Designing a minibinder against a TerB family tellurite resistance protein

The site on this target, a TerB family tellurite resistance protein from Dactylosporangium, posed a mixed chemical problem. Its helices and loops placed aliphatic and aromatic side chains close to charged ones, many of them acidic. A binder had to cover nonpolar surface while accommodating polar groups that are costly to take out of water.

The target sequence, possibly a single domain of the protein, was: MGEGEHEFEPRSRVGTVFVALLSGDEKAAGAAAEQPPEEHDGEVLAAAIRLAVRSLFDEDTPPEAVAEFVAAMRRDVEVNPAVAEALVRTQLGEEGLLADFGPQDVSDATWSMLGYLCEHRIGREDSLELVELAEREALPAV

The starting design, an 85-residue minibinder, was: DLEEELREIIEAFLPGPPDEEQERRAQELIERLLAADAESPAEVRRIFNEVIGENPPDDESYEAALSIFVFIILFLLRRFRRRRR

Backbone model:
């Protein structure tokens, strides 16, 4: 049993999808995804991937380590390796790297990498905290 | 078990009323996703587009929802593959 008595309630469509998937409630994830896009969906997702990447890497991480990470990730998750490397390096502070890729390709890589990180590198309890932090960064204060 | 979970997700996504045509499309998607053993977003999108086909909804809500459903489908398929070991 993780931190069952300290569970947060997601406030966003993206957060709800992730919490549901981490809890094994695929029906709830589908129901949340069916809802109309929300104003801050992109910002929640962007905060989540940034937090996840920065939990493992920093600005001093050499490009070779990023390439090795992506190669290792691709043993479990099918993702475009060039997009994935650019996405990681973007979270570490480099600019302009994603300009050459389509938004659908970037979105697919973001979701796939976040899923991989949460499931294989960060763990369920820390992933739930990550979603909470991402929402706190991206959503207006209550 | 997996088929039922996929059906619930797919039926929530498919446009229109839950009539016999939508049930047929949902069943066809399930069968094609399982037969292909889809592993990538591109494979899932291709299968969806082939089944929905001629007149997909042309609206921004549909495209945004499709990206998330593609991810959910792949997440579920990967989890199921691990359990089959």
């Amino acid at each position: 049993m993780g931190e069952g008595e300290h569970e947060f309630e997601p406030r966003s469509r993206v957060g709800t999808v992730f919490v549901a998937l981490l809890s094994g409630d695929e029906k709830a994830a589908g129901a949340a995804a069916e809802q109309p896009p929300e104003e801050h969906d992109g910002e929640v997702l962007a905060a989540a991937i940034r937090l996840a990447v920065r939990s493992l890497f920093d600005e001093d991480t050499p490009p070779e380590a990023v390439a090795e990470f992506v190669a290792a990730m691709r043993r479990d998750v099918e993702v475009n390796p060039a997009v994935a490397e650019a996405l990681v390096r973007t979270q570490l502070g480099e600019e302009g790297l994603l300009a050459d890729f389509g938004p659908q390709d970037v979105s697919d890589a973001t979701w796939s990498m976040l899923g991989y990180l949460c499931e294989h590198r960060i763990g369920r309890e820390d992933s739930l905290e990550l979603v909470e932090l991402a929402e706190r960064e991206a959503l207006p204060a209550v | 078990d997996l088929e039922e979970e996929l059906r619930e997700i797919i039926e929530a996504f498919l446009p229109g009323p839950p009539d016999e045509e939508q049930e047929r499309r949902a069943q066809e998607l399930i069968e094609r996703l399982l037969a292909a053993d889809a592993e990538s977003p591109a494979e899932v999108r291709r299968i969806f587009n082939e089944v929905i086909g001629e007149n997909p909804p042309d609206d921004e809500s549909y495209e945004a929802a499709l990206s998330i459903f593609v991810f959910i489908i792949l997440f579920l398929l990967r989890r199921f593959r691990r359990r089959r070991r």

All structures and binding changes described here were computed from predicted interfaces, and none was measured. Each step altered the best design so far, called the parent. The starting design had no reliably predicted placement on the target.

The first step put tyrosine in place of the binder's Ala12, tyrosine in place of Ser40 and glutamate in place of Ala64, and was computed to be unfavorable. These positions lay in the first helix, a loop and the fourth helix, respectively. Neither parent nor variant docked convincingly, so no contacts could explain the difference, and the changes were dropped.

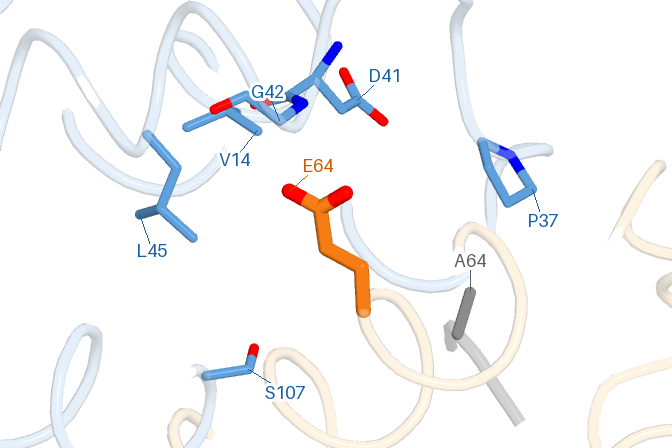
Glutamate in place of binder Ala64, with the old side chain gray, the new one orange and target residues, including Val14, Pro37 and Asp41, blue. Dashes in these pictures mark polar contacts in a single prediction; the text goes by what most predictions agree on, which may be fewer bonds.

Threonine in place of the binder's Ile9, leucine in place of Ala12 and lysine in place of Ala64 gave a predicted loss. The binder's position again remained uncertain, leaving no structural explanation, and the starting design stayed the parent.

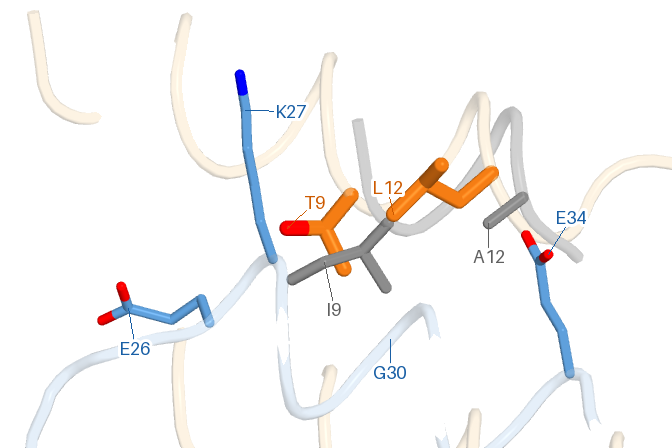
Leucine in place of binder Ala12 and threonine in place of Ile9, with target Glu26, Lys27, Gly30 and Glu34.

With aspartate in place of the binder's Glu11 and glutamine in place of Ala65, the modelled interface improved. The binder now took a defined position. Asp11, in the first helix, made no lasting contact, but Gln65, in the fourth, hydrogen-bonded to target Arg13 and the backbone of Ala33, Glu34 and Gln35. An amide can both donate and accept hydrogen bonds, which made glutamine the likelier contributor, although it was not tested alone. Both changes were carried forward.

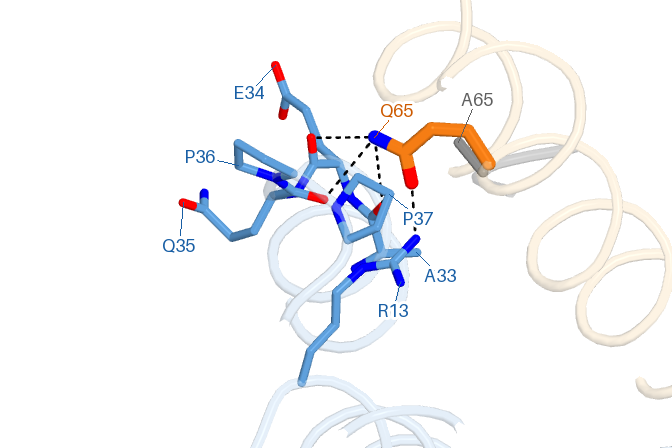
Glutamine in place of binder Ala65, with target Arg13, Ala33, Glu34 and Gln35.

Next came glutamate in place of the binder's Ala12, glutamate in place of Ser40 and tyrosine in place of Phe69, for a large predicted loss. In the parent, Ala12 had rested on target Gly30, Ser40 on Glu78, and Phe69 on Ala33 and Glu34. The variant no longer docked reliably and was discarded. Crowding at Gly30, repulsion from Glu78 or a poorly accommodated hydroxyl could each have contributed.

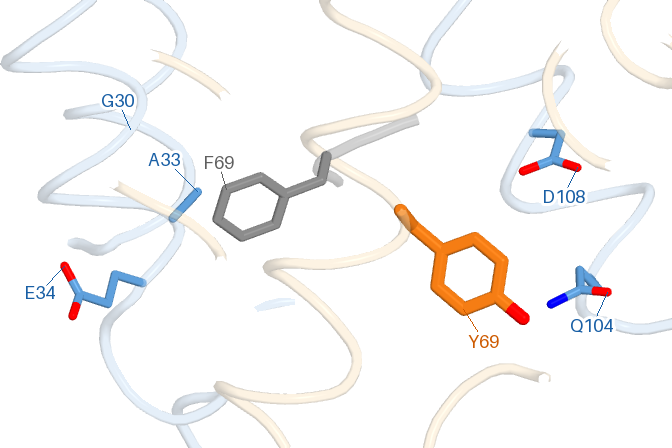
Tyrosine in place of binder Phe69, laid onto the parent's pose, with target Gly30, Ala33 and Glu34.

Valine in place of the binder's Ile72 was computed to be unfavorable. This fourth-helix isoleucine had touched target Val17, Leu21 and Ala29, whereas valine, a carbon shorter, reached only Leu21. The hydrogen bond from binder Gln65 to target Arg13 also disappeared. In this parent, the smaller side chain apparently left the nonpolar patch underfilled, and isoleucine was retained.

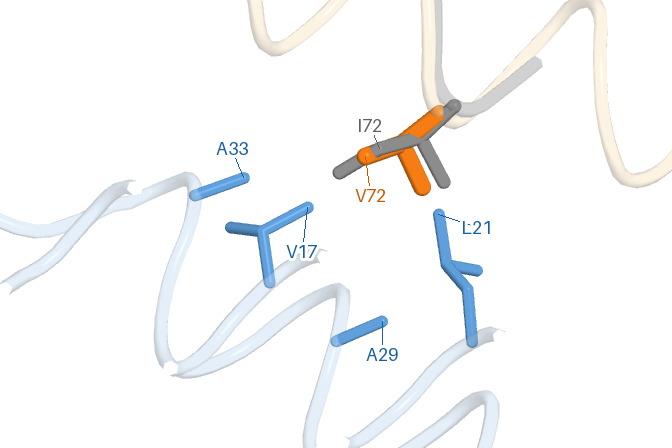
Valine in place of binder Ile72, with target Val17, Leu21 and Ala29.

Alanine in place of the binder's Glu8, glutamine in place of Glu23 and asparagine in place of Gln65 left the modelled interface about the same. Glu8 had only grazed target Lys27, and position 23, in the second helix, made no persistent contact in either form. The shorter Asn65 kept the bond to target Arg13 but lost those to the backbone, suggesting that they were dispensable here or that another change compensated. The parent stood.

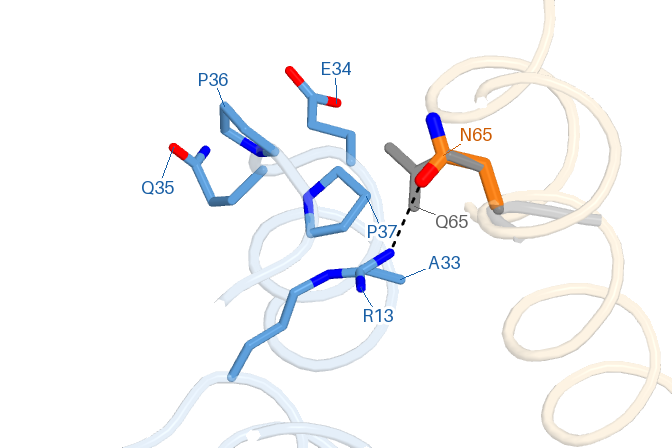
Asparagine in place of binder Gln65, with target Arg13, Ala33, Glu34 and Gln35.

When leucine was put in place of the binder's Arg78, the modelled interface deteriorated sharply. This fourth-helix arginine had lain against target Val77, and without it the binder had no dependable placement. That packing alone hardly explained so large an effect. Since Val77 is flanked by Asp76 and Glu78, a long, positive side chain may have suited the target's acidic loop. Arginine stayed.

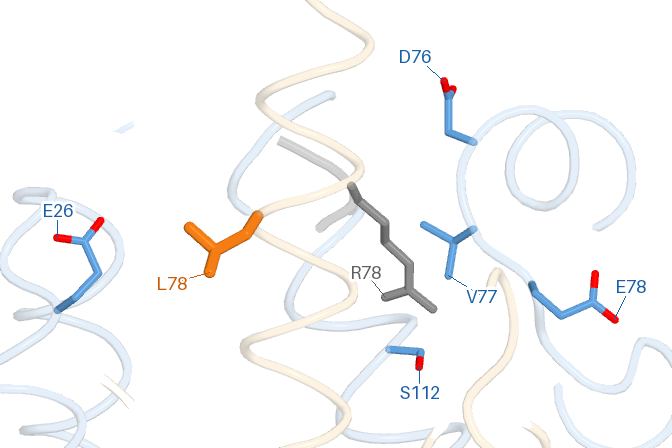
Leucine in place of binder Arg78, laid onto the parent's pose, with target Asp76, Val77 and Glu78.

Valine in place of the binder's Ile68, together with histidine in place of Phe69, was computed to be strongly unfavorable. Ile68 had fitted against target Val17, Ala33 and Trp111, with Phe69 alongside on Ala33 and Glu34. Shortening one and making the other more polar plausibly eroded the nonpolar face of the fourth helix. The variant lacked a defined binding position and was set aside.

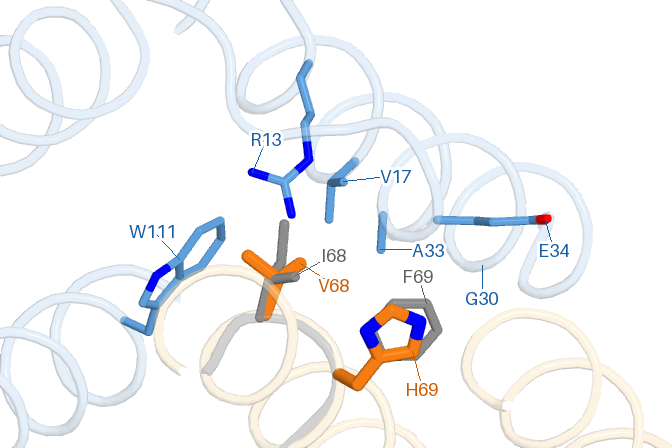
Valine in place of binder Ile68 and histidine in place of Phe69, with target Val17, Ala33, Glu34 and Trp111.

A large predicted loss followed from tyrosine in place of the binder's Phe69, arginine in place of Leu76 and tyrosine in place of Arg79. Leu76 had leaned on target Glu26, while Arg79 had formed a salt bridge with Glu119 and a hydrogen bond to the backbone of Leu21. Tyrosine could not supply that charge, but the other changes may equally have unsettled the docking, which became uncertain. None was kept.

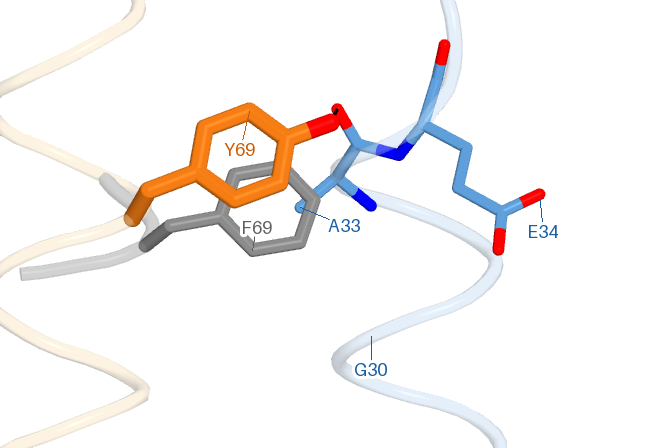
Tyrosine in place of binder Phe69, with target Gly30, Ala33 and Glu34.

The modelled interface deteriorated greatly with asparagine in place of the binder's Ala12, valine in place of Arg79 and serine in place of Arg82. Both arginines, near the end of the fourth helix, had paired with target Glu119, and Arg82 had also packed against and hydrogen-bonded to His120. Removing them probably cost an electrostatic anchor, though asparagine may also have crowded target Gly30. No reliable placement remained, and the parent was unchanged.

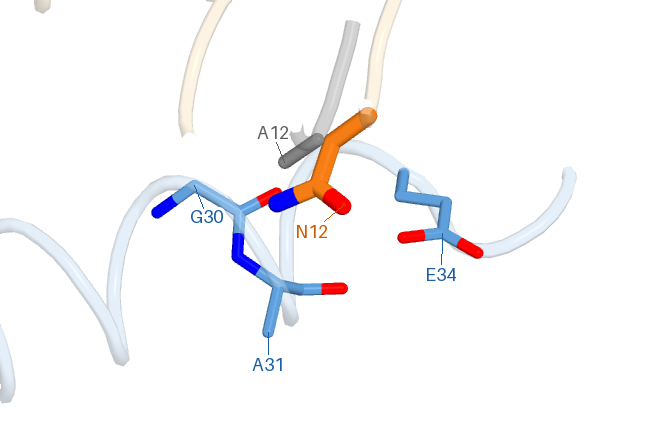
Asparagine in place of binder Ala12, with target Gly30, Ala31 and Glu34.

Tyrosine in place of the binder's Phe71 and isoleucine in place of Arg78 produced a large predicted loss. Phe71 had nestled among target Phe18, Leu21, Trp111 and Gly115, a largely nonpolar setting for a hydroxyl. However, leucine at binder position 78 had already been enough to disrupt docking, so the same disruption here could not be pinned on tyrosine. Both changes were dropped.

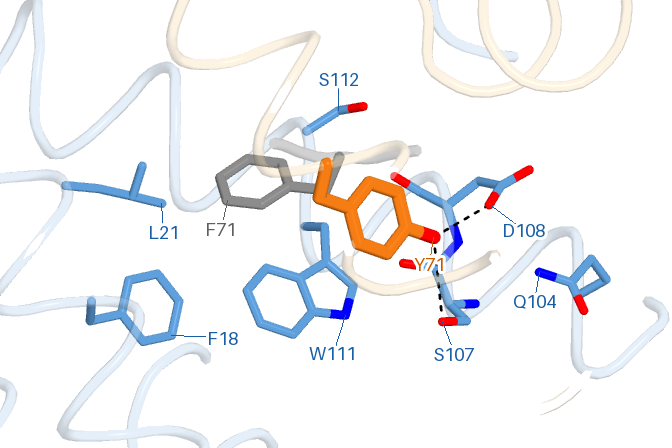
Tyrosine in place of binder Phe71, with target Phe18, Leu21 and Trp111.

Serine in place of the binder's Glu5 produced a large predicted gain. In the first helix, Glu5 had held its negative charge close to target Glu26. Serine still packed against that residue and now hydrogen-bonded to it. Exchanging repulsion for a compatible polar contact was the likely reason, and because the change came alone, the credit was its own. This variant became the parent.

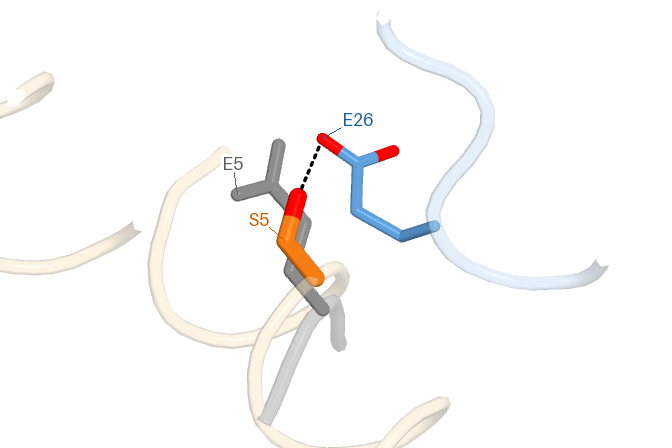
Serine in place of binder Glu5, with target Glu26.

Alanine in place of the binder's Ile9, glutamine in place of Ser67 and valine in place of Ile72 were together computed to be favorable. Ser67 had scarcely reached target Gln104, whereas the longer Gln67 hydrogen-bonded to Gln104, Ser107 and Asp108 and lay against Trp111. Ala9 kept the contact with target Glu26, and Val72 held on to Leu21 while trading Val17 for Ala29.

The first helix also gained contacts, with binder Glu8 meeting target Glu26 and binder Ala12 meeting Lys27 and Ala31. Meanwhile, binder Gln65 lost its bonds to target Arg13 and the Ala33 backbone, and binder Phe69 left Ala33. Gln67 offered the most evident explanation, but no change was isolated. Valine, unfavorable alone in an earlier parent, may have suited the adjusted fit or simply been outweighed. All three were carried forward.

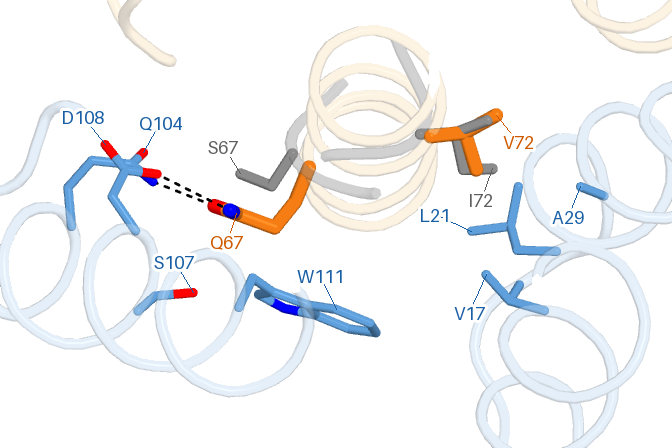
Valine in place of binder Ile72 and glutamine in place of Ser67, with target Leu21, Ala29, Gln104, Ser107, Asp108 and Trp111.

With proline in place of the binder's Ala64, leucine in place of Ile68 and tyrosine in place of Leu77, the modelled interface deteriorated. Pro64 preserved the backbone hydrogen bond to target Arg13 and the packing on Pro37, Leu68 touched the same residues as isoleucine, and position 77 still had no regular partner. Elsewhere, binder Phe13 and Phe69 gained packing, while binder Glu8 lost target Glu26 and Lys27. These mixed shifts gave no clear cause, and the parent stood.

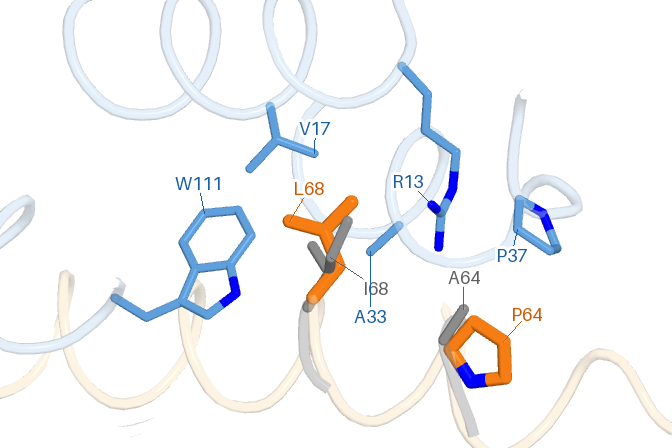
Leucine in place of binder Ile68 and proline in place of Ala64, with target Arg13, Val17, Ala33, Pro37 and Trp111.

Alanine in place of the binder's Glu8 made no appreciable predicted difference. It packed against target Glu26 and Lys27 as glutamate had, suggesting that the carboxylate added little between these oppositely charged neighbors. Glutamate was retained.

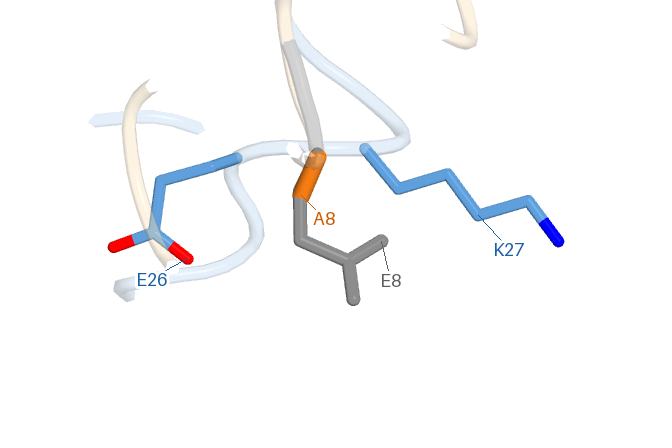
Alanine in place of binder Glu8, with target Glu26 and Lys27.

Combining alanine in place of the binder's Glu8 with tyrosine in place of Leu77 was computed to be unfavorable. Ala8 now only brushed target Glu26 and Lys27, although binder Phe69 picked up Gly30 and Ala33. Since alanine alone had been neutral, the comparison implicated Tyr77. It had no lasting target contact, so it may have acted indirectly through the binder's own packing. Neither change was kept.

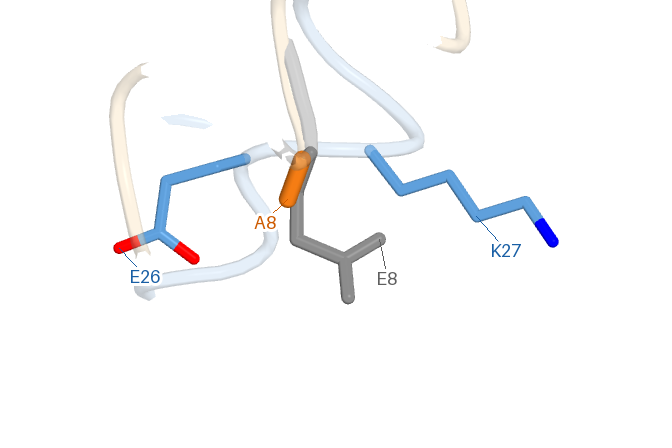
Alanine in place of binder Glu8, shown with target Glu26 and Lys27.

Tyrosine in place of the binder's Val72 brought a large predicted loss. Valine had sat against target Leu21 and Ala29, and with tyrosine the binder no longer settled into a defined position. A space that accepted valine or isoleucine was probably too tight or too nonpolar for a phenol ring. Valine stayed.

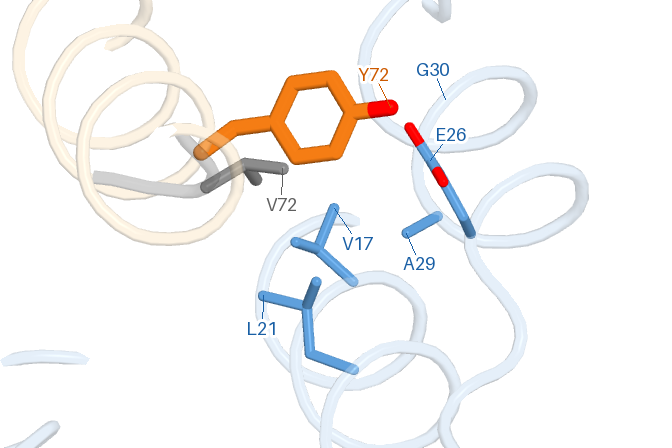
Tyrosine in place of binder Val72, with target Val17, Leu21 and Ala29.

Leucine in place of the binder's Glu39 left the modelled interface essentially unchanged. It removed a negative charge near target Glu78, which leucine only skimmed. Binder Ala38 took over from Ser40 in packing against Glu78, and binder Arg78 lost a hydrogen bond to target Ser112. The relief may have been offset, or repulsion may have mattered little in this loop. The change was not adopted.

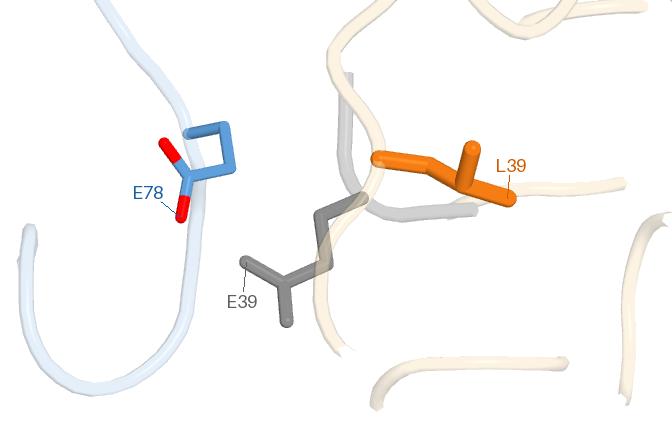
Leucine in place of binder Glu39, with target Glu78.

The best design overall therefore carried Ser5, Ala9, Asp11, Gln65, Gln67 and Val72. It showed a large predicted gain over the start and had a confidently modelled interface.

Its sequence was: DLEESLREAIDAFLPGPPDEEQERRAQELIERLLAADAESPAEVRRIFNEVIGENPPDDESYEAQLQIFVFVILFLLRRFRRRRR

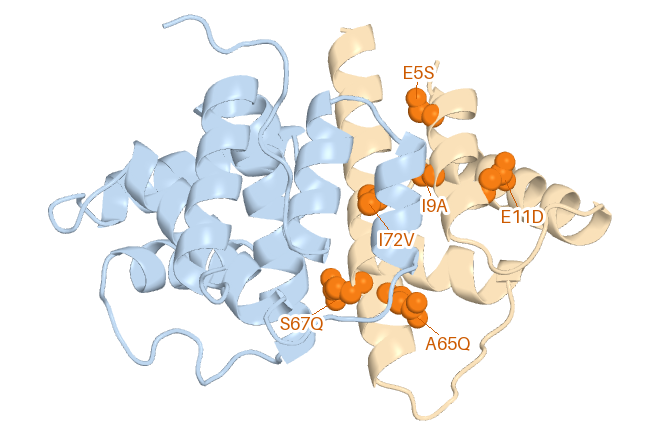
The whole final complex, with the target pale blue, the binder pale orange and side chains that differ from the start as orange spheres.

The predictions favored a binder whose fourth helix laid nonpolar side chains, Ile68, Phe71, Val72 and Phe75, across the target patch around Val17, Phe18, Leu21 and Trp111. Position 72 called for a modest aliphatic group. Around that core, they favored designs with glutamine at binder position 65, by the target's Glu34 backbone, and at 67, by Gln104, Ser107 and Asp108. Arginine belonged at binder position 78, beside the target's acidic loop, and probably at 79 and 82, toward Glu119 and His120. On the first helix, the clearest preference was for a small, neutral hydrogen-bond donor at position 5, facing target Glu26.

The predictions argued against an acid at binder position 5, tyrosine at 72 or 77, and an aliphatic replacement for Arg78. Larger residues at 12 and more polar rings at 69 or 71 also fared badly, but only alongside other changes, so those cautions were less certain.